The surface this nanobody covers is a patch of loops on a DUF4437 domain-containing protein from an Acidimicrobiia bacterium, where valines and prolines sit among exposed backbone groups. All the structures and binding effects we will discuss are computed, and none has been measured.

Here is the target: MSRPVVMGINLDEVEWEPAETLWDDTGEAVPTGLLVKVLSVDDETGASTVLVKAPPGWTTDAPEVHSVLQEGFILEGTYHNGDEELRAPAYFCLPPGTVHGPARSEGHVVLSMLSGPLDITHVTHDG

And here is the starting nanobody, numbered sequentially along its chain: EVQLVESGGGLVQAGGSLRLSCVASGIPVSTHTLAWYRQPPGNERDWVATIYRDSTYYADSVKGRFTVSRDNAKNTLYLQMNSLEPEDTATYYCWDQKTNIWGQGTLVTVSS

Computed backbone of the complex, before any changes:
Amino acid sequence: MSRPVVMGINLDEVEWEPAETLWDDTGEAVPTGLLVKVLSVDDETGASTVLVKAPPGWTTDAPEVHSVLQEGFILEGTYHNGDEELRAPAYFCLPPGTVHGPARSEGHVVLSMLSGPLDITHVTHDG
Amino acid sequence: EVQLVESGGGLVQAGGSLRLSCVASGIPVSTHTLAWYRQPPGNERDWVATIYRDSTYYADSVKGRFTVSRDNAKNTLYLQMNSLEPEDTATYYCWDQKTNIWGQGTLVTVSS
Repeated sequence: MSRPVVMGINLDEVEWEPAETLWDDTGEAVPTGLLVKVLSVDDETGASTVLVKAPPGWTTDAPEVHSVLQEGFILEGTYHNGDEELRAPAYFCLPPGTVHGPARSEGHVVLSMLSGPLDITHVTHDG
Repeated sequence: EVQLVESGGGLVQAGGSLRLSCVASGIPVSTHTLAWYRQPPGNERDWVATIYRDSTYYADSVKGRFTVSRDNAKNTLYLQMNSLEPEDTATYYCWDQKTNIWGQGTLVTVSS
């Protein structure tokens, strides 16, 4: 079984860590200022469930695309995915190949679920 | 009424090439984010390529072999598939992100 059992986690008992410790494989692609709580990781597939906290004013420069499915549940605050305003409680689902963002935060906490390793590809000219 | 109609599938030998077409109606291909997906027999639908404005994106399994493009005058999305392998055997679908509309699919069979 590649995904460890988690019988339960009280989130206030888990420490926030810099997102760079989780997503360092894509170093330059990870915006500064994000904090994470890693809740569950599938060692075989790279699938994960992570709590992400962004400060007010946090943004990304460009839209993104992933090769994995990403679901999210906004637990606190307000998050903008391009023109879509998501006020807690809110949900989104972005199958592989979906272009999303740019992201902008008014301060938010999101439960992020990825079906595999996060591979951030920023949408740029000539990609 | 939005429609996407794929064509160009068929039987091809390994190492060969095919070009798939997706003719759109009810949306302008020029301004929409469009993608190709494929569903191998007995498997889930997998992402292949996305075109967004002037940028193209590819799944690792097809990078360097497949090219997505569009012809705005014909309102058509293309997938040029080169160096085909038996693992590329699948039904290929066109998808429009804004409307979440899929085409009916076109079957590509790559024989060894």

At the outset, the binder's framework residues Tyr37 and Trp47 meet the target's Pro96, while Thr50 in CDR2 hydrogen-bonds to the backbone of target Gly97. Binder Thr33, Tyr52 and Gln97 surround target Val99. We compare each variant with the parent, meaning the best design so far.

We begin in CDR2 with Ser55→Asp and Tyr57→Val, and predicted affinity is far higher. Ser55 only grazed the target, whereas Asp55 rests against target Thr124 and hydrogen-bonds to the backbone of His125. Val57 reaches the same target residues as the tyrosine did, Val65, Thr121 and Val123, so a compact hydrophobic group seems sufficient there. We cannot divide the credit between the mutations, and both go into the new parent.

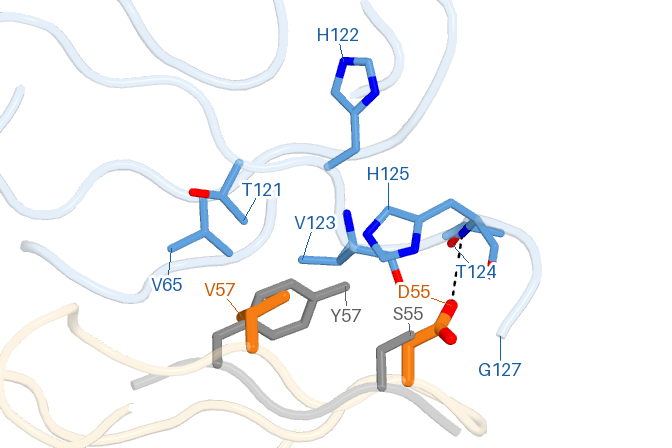
Ser55→Asp and Tyr57→Val near target Val65, Thr121 and Val123 to His125, with old side chains gray, new ones orange and target residues blue. Only one of the repeated predictions is pictured each time, with dashes for its possible hydrogen bonds; the text follows the consensus of the predictions, so the two can differ.

Next, Arg53→Tyr, also in CDR2, scores far above the parent. The arginine had no lasting contact, but the tyrosine lies against target His125, and binder Tyr52 now reaches target Thr124. Asp55 gives up its bond to the His125 backbone. An aromatic ring is a natural partner for a histidine, which plausibly outweighs that loss. We keep Tyr53.

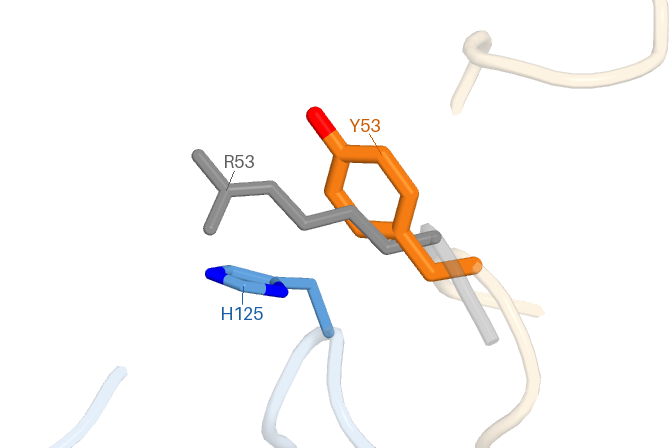
Arg53→Tyr beside target His125.

With Tyr52→His and Tyr53→Ala, the nanobody is predicted to bind worse. His52 keeps target Val99 and Val123 and bonds to the Thr124 backbone, but loses Pro63. Ala53 no longer covers target His125. Both side chains shrink, so lost contact area is a likely cause, and the parent stands.

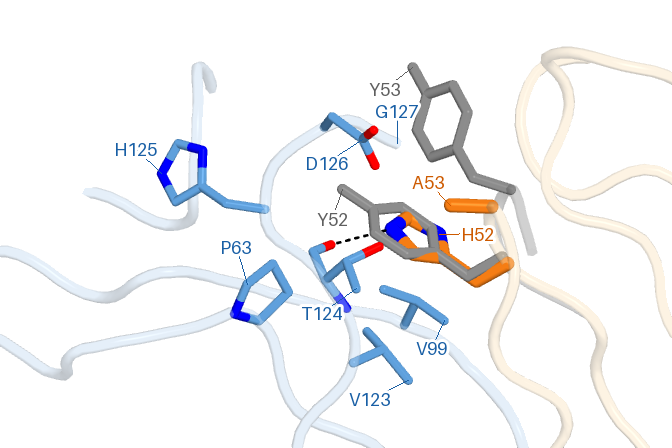
Tyr52→His and Tyr53→Ala with target Pro63, Val99, Val123, Thr124 and His125.

Asp55→Tyr underperforms in silico by a wide margin. In the parent, Asp55 now sits against target Val123 and Gly127 and hydrogen-bonds to the Thr124 backbone. The variant cannot be placed reliably, so we can only infer that a bulky ring fits poorly this close to the target's main chain.

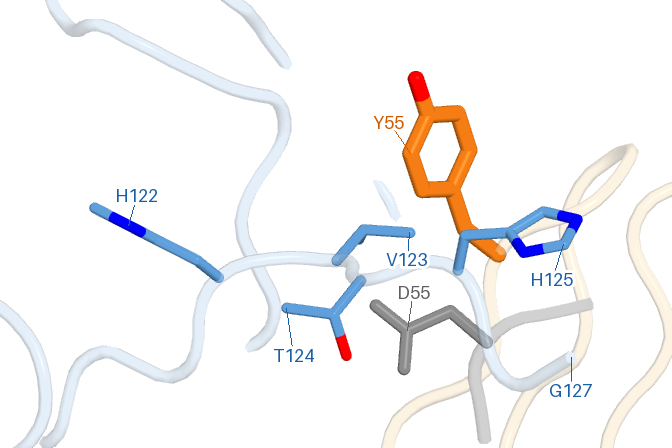
Asp55→Tyr beside target Val123, Thr124 and Gly127.

Pairing Asp55→Ile with Trp95→Gln in CDR3 scores far below the parent. Isoleucine touches target Val123 and Thr124, but its side chain cannot hydrogen-bond. Gln95 loses the tryptophan's faint contact with target Thr98. Binder Gln97 gains a bond to the target's Gly97 backbone but stops leaning on Val99, and Tyr52 lets go of target Thr124. Either mutation could be responsible.

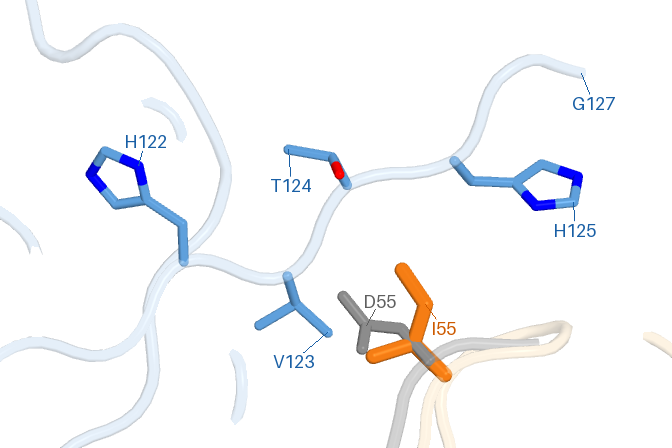
Asp55→Ile near target Val123, Thr124 and Gly127.

For Thr50→Asn, predicted affinity is much lower. The threonine hydrogen-bonds to the backbone of target Gly97, and without it no dependable binding mode emerges. Asparagine can form hydrogen bonds too, so the length and shape of the side chain probably matter as well as its polarity.

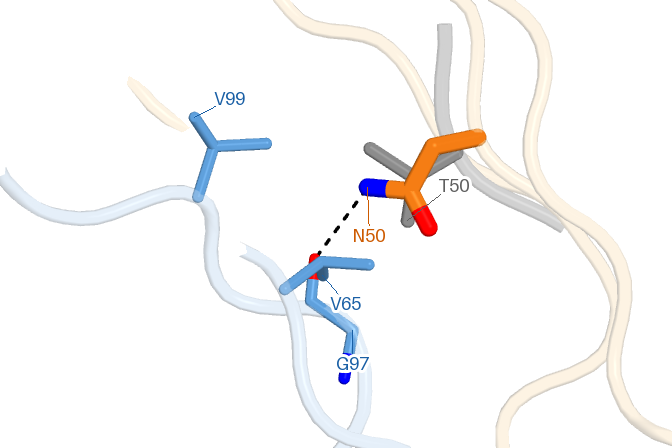
Thr50→Asn among target Val65, Gly97 and Val99.

The combination of Thr50→Ile and Tyr52→Ser is predicted to bind far worse. The resulting orientation is uncertain, but we know what is removed: the hydroxyl that bonds to target Gly97, and the ring that spans target Pro63, Val99, Val123 and Thr124. Either loss might be enough.

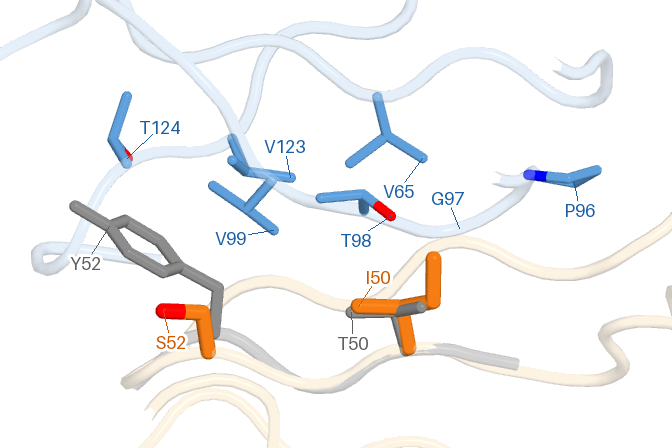
Thr50→Ile and Tyr52→Ser laid onto the parent's pose, near target Gly97, Val99 and Val123.

Now take Asp55→Thr with Gln97→Trp in CDR3, which scores well below the parent. The nanobody adopts a different pose, where Thr55 has no stable partner and Trp97 lies against target Leu34, Leu35 and Lys53 to Pro55. Those contacts evidently do not make up for the old arrangement, including the glutamine's bond to the target's Val99 backbone.

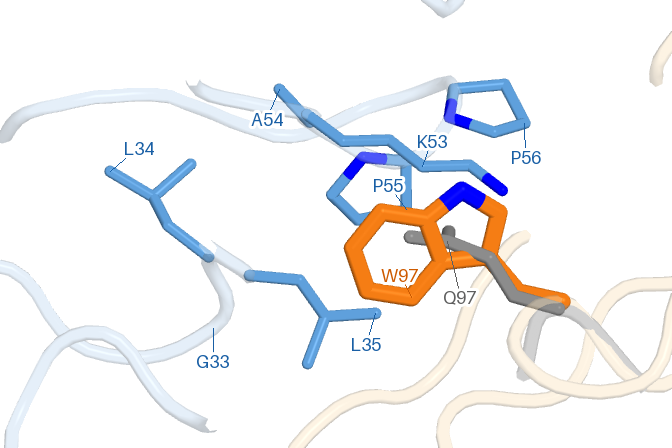
Gln97→Trp near target Leu34, Leu35 and Lys53 to Pro55, with the parent laid onto the new pose.

Asp54→Lys together with Asp55→Ser outperforms the parent in silico. Asp54 made no persistent contact, while Lys54 touches target His125 and Asp126 and forms a main-chain hydrogen bond with the His125 backbone. Ser55, the original residue, preserves the Val123 contact and the bond to the Thr124 backbone. Replacing two acids and adding a positive charge may suit the target's acidic Asp126, although neither mutation is tested alone. This becomes our parent.

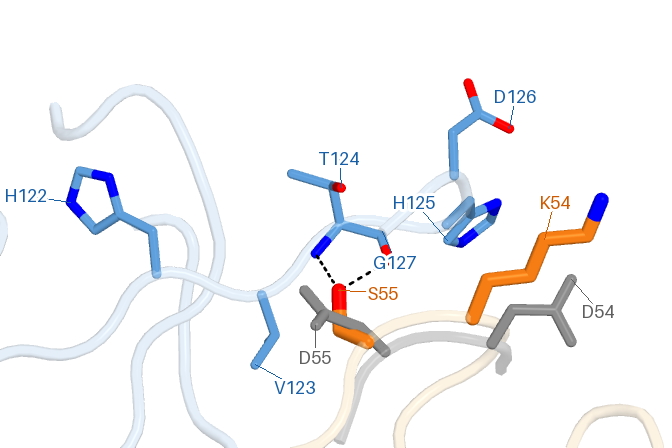
Asp54→Lys and Asp55→Ser along target Val123 to Gly127.

Tyr53→Leu lowers predicted affinity sharply. Leucine only brushes target His125, and its neighbours suffer too: Tyr52 loses target Thr124, and Lys54 loses both its backbone bond and target Asp126. Hydrophobicity alone appears insufficient, and the flat ring may help position the whole loop.

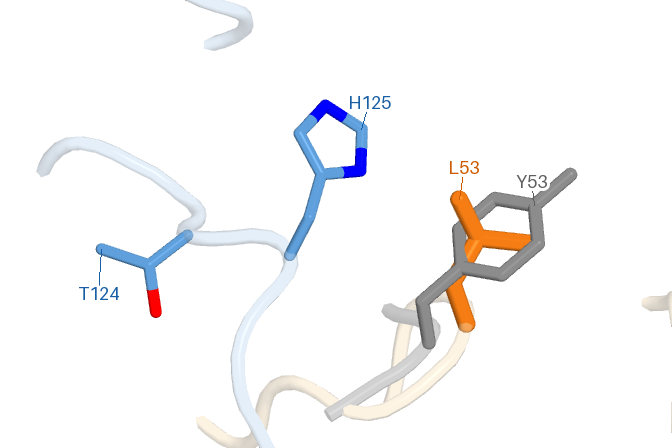
Tyr53→Leu beside target Thr124 and His125.

In CDR3, Gln97→Pro is predicted to bind worse. The glutamine both touches target Val99 and hydrogen-bonds to its backbone. Proline, short and without a hydrogen-bond donor, does neither, which probably explains the decline.

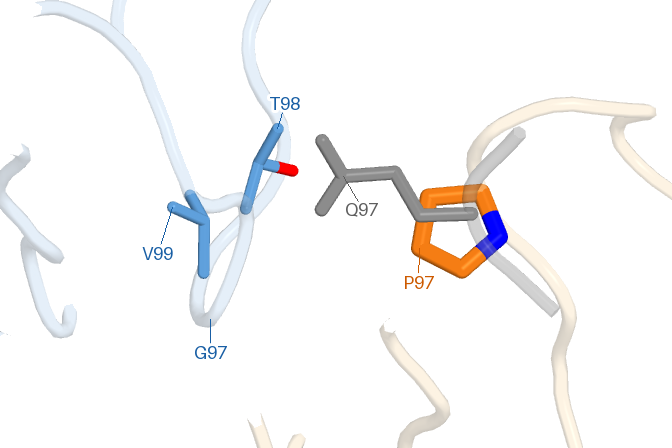
Gln97→Pro facing target Gly97, Thr98 and Val99.

Tyr52→His with Tyr53→Glu falls far below the parent's score. His52 retains only Val99 and Val123 of the tyrosine's target partners, and Glu53 finds no steady partner. Ser55 picks up a bond to the target's His125 backbone, but Lys54 loses its own, along with Asp126. Again, both tyrosines change, so their contributions remain entangled.

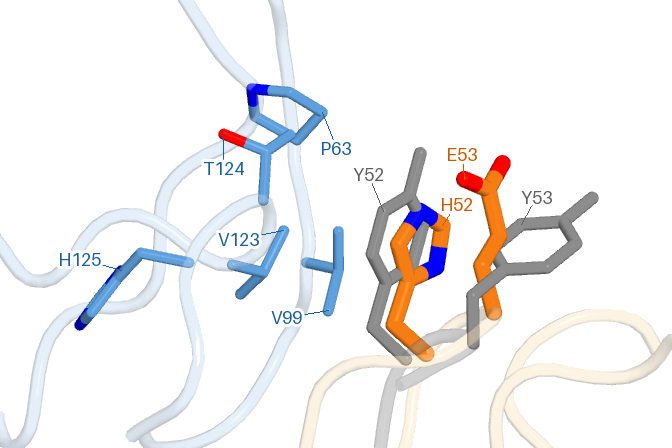
Tyr52→His and Tyr53→Glu with target Pro63, Val99, Val123 and His125.

Predicted affinity is far lower with Val57→Asn. Valine rests on target Val65 and Thr121, while asparagine keeps only Val65, and binder Trp47 loses its own contact with that valine. A polar amide seems to disturb a small hydrophobic cluster shared by the two proteins.

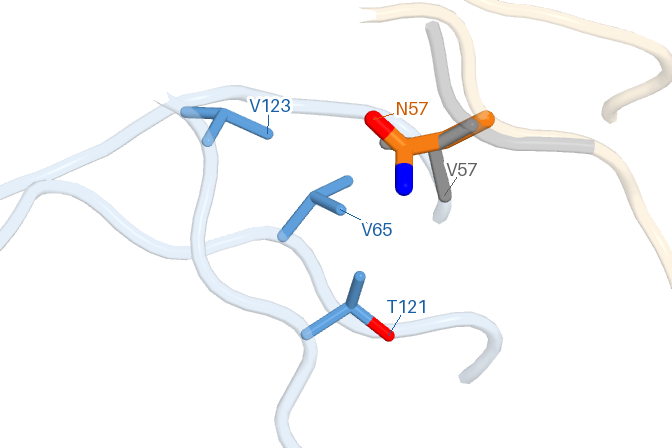
Val57→Asn near target Val65, Thr121 and Val123.

Restoring the starting residue with Tyr53→Arg underperforms heavily in silico. The arginine does not settle against target His125, and Lys54 loses its backbone bond to that residue. So the tyrosine's predicted advantage holds with a different pair of neighbours in the loop.

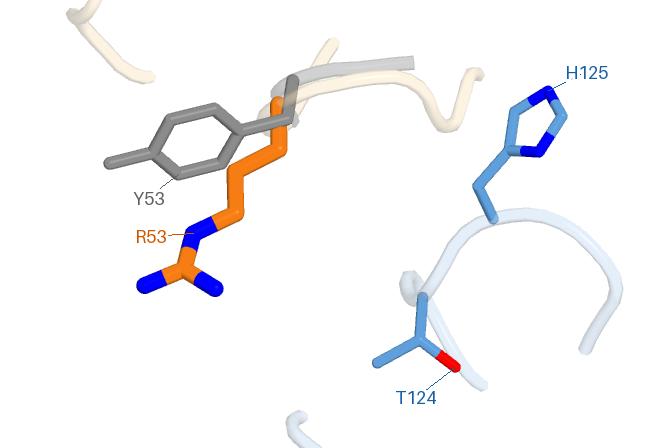
Tyr53→Arg next to target Thr124 and His125.

When we make Tyr53→Lys and Lys54→Asp, the variant is predicted to bind much worse. Lys53 has no lasting contact, and Tyr52 withdraws from target Thr124 and His125. Asp54 does touch and hydrogen-bond to His125, but the bond between the two backbones and the Asp126 contact are gone. Losing the ring could account for this, so we cannot judge the aspartate separately.

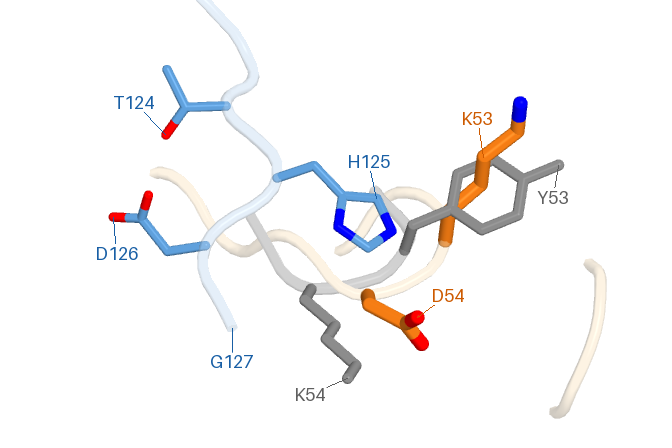
Tyr53→Lys and Lys54→Asp along target Thr124 to Gly127.

Lys54→Glu plus Ser55→Leu scores far below the parent. The modelled complex is too uncertain to read for contacts. Chemically, the mutations put an acid where lysine met target Asp126 and remove the hydroxyl available to the Thr124 backbone, and either could be costly.

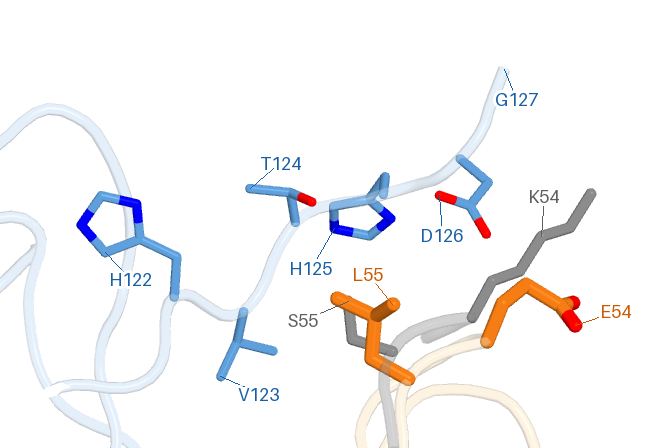
Lys54→Glu and Ser55→Leu beside target Val123 to Asp126.

Introducing Ser55→Tyr and Gln97→Tyr brings a large fall in predicted affinity. Both original residues hydrogen-bond to the target's main chain, at Thr124 and Val99 respectively, and the variant has no trustworthy pose. Tyrosine at position 55 already fared badly by itself, so this tells us little about the CDR3 mutation.

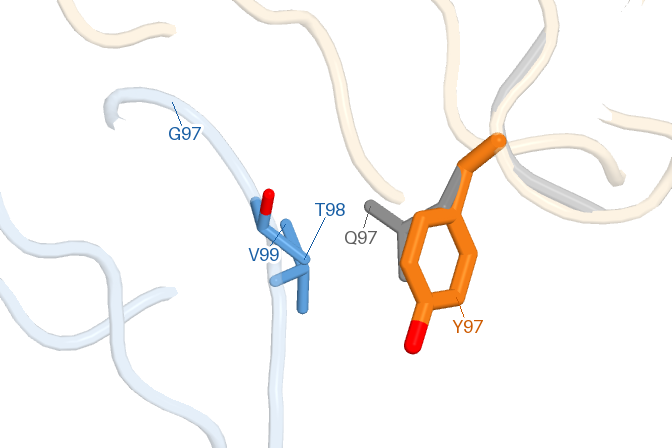
Gln97→Tyr laid onto the parent's pose, near target Gly97, Thr98 and Val99.

Ser55→His with Gln97→Asp is also predicted to bind far worse. The placement is again unreliable, so contacts cannot explain the result. Histidine may be too large for the serine's position, and aspartate is shorter than glutamine and lacks its amide donor.

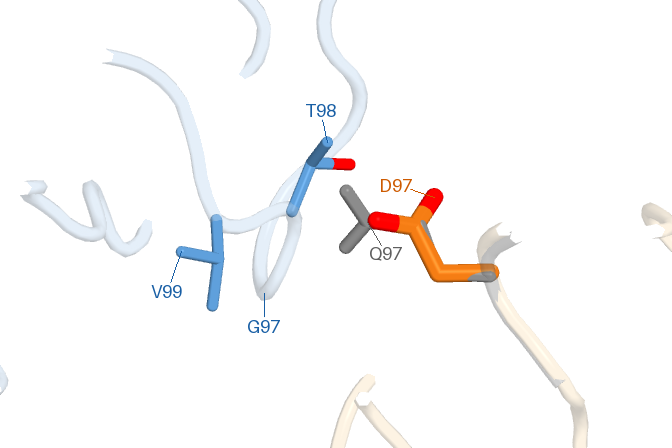
Gln97→Asp overlaid on the parent's pose, with target Gly97, Thr98 and Val99.

Combining Tyr53→Arg with Ser55→Glu greatly underperforms the parent in silico. Here arginine does touch and hydrogen-bond to target His125, yet Tyr52 loses target Thr124 and His125, and Lys54 loses its backbone bond. Glu55 touches Thr124 without the serine's hydrogen bond and brings its negative charge close to target Asp126. Repulsion may add to the cost of removing the ring.

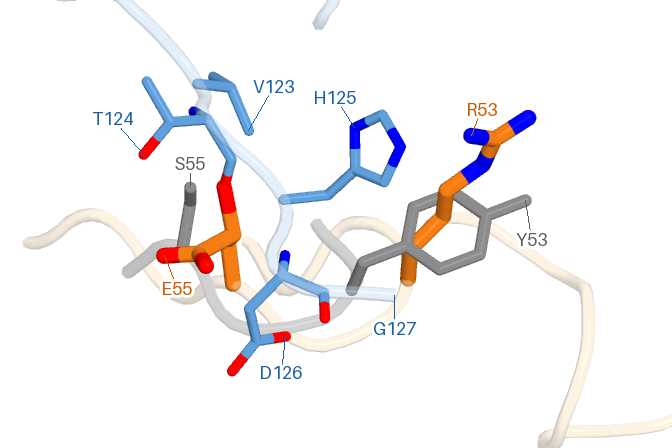
Tyr53→Arg and Ser55→Glu against target Val123 to Gly127.

The best design is therefore the parent carrying Arg53→Tyr, Asp54→Lys and Tyr57→Val, with Ser55 as it was originally. It is predicted to bind far better than the starting nanobody, and its interface is modelled with confidence.

Here is its sequence: EVQLVESGGGLVQAGGSLRLSCVASGIPVSTHTLAWYRQPPGNERDWVATIYYKSTVYADSVKGRFTVSRDNAKNTLYLQMNSLEPEDTATYYCWDQKTNIWGQGTLVTVSS

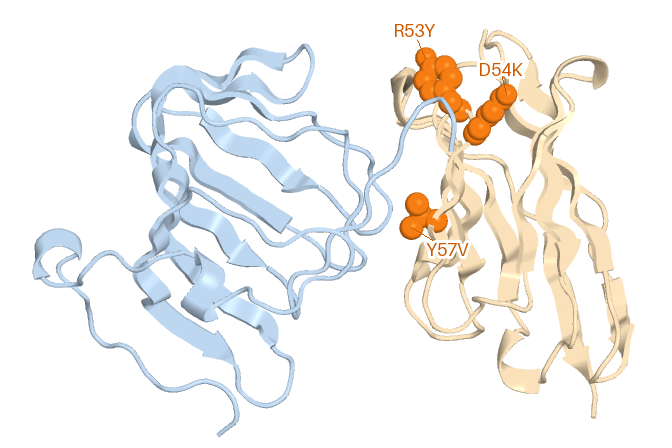
The whole final complex, with the target pale blue, the binder pale orange and side chains that differ from the start as orange spheres.

So what does this target want from a binder? The predictions favor a CDR2 that follows the target from Val123 to Asp126. That means tyrosine at binder position 53 against His125, tyrosine at 52 spanning Pro63, Val99 and Val123, and a compact hydrophobic residue at 57 against Val65. Position 55 does best with a small hydrogen-bonding residue, serine or aspartate, and the preferred loop pairs that serine with Lys54 beside target Asp126.

They also favor keeping binder Thr50 and Gln97, which bond to the target backbone at Gly97 and Val99. Binder Thr33, Tyr37 and Trp47 complete the interface, though they were never varied. What they discourage is losing the ring at 53, adding bulk at 55, placing a polar amide at 57 and, more tentatively, bringing negative charge close to the target's Asp126.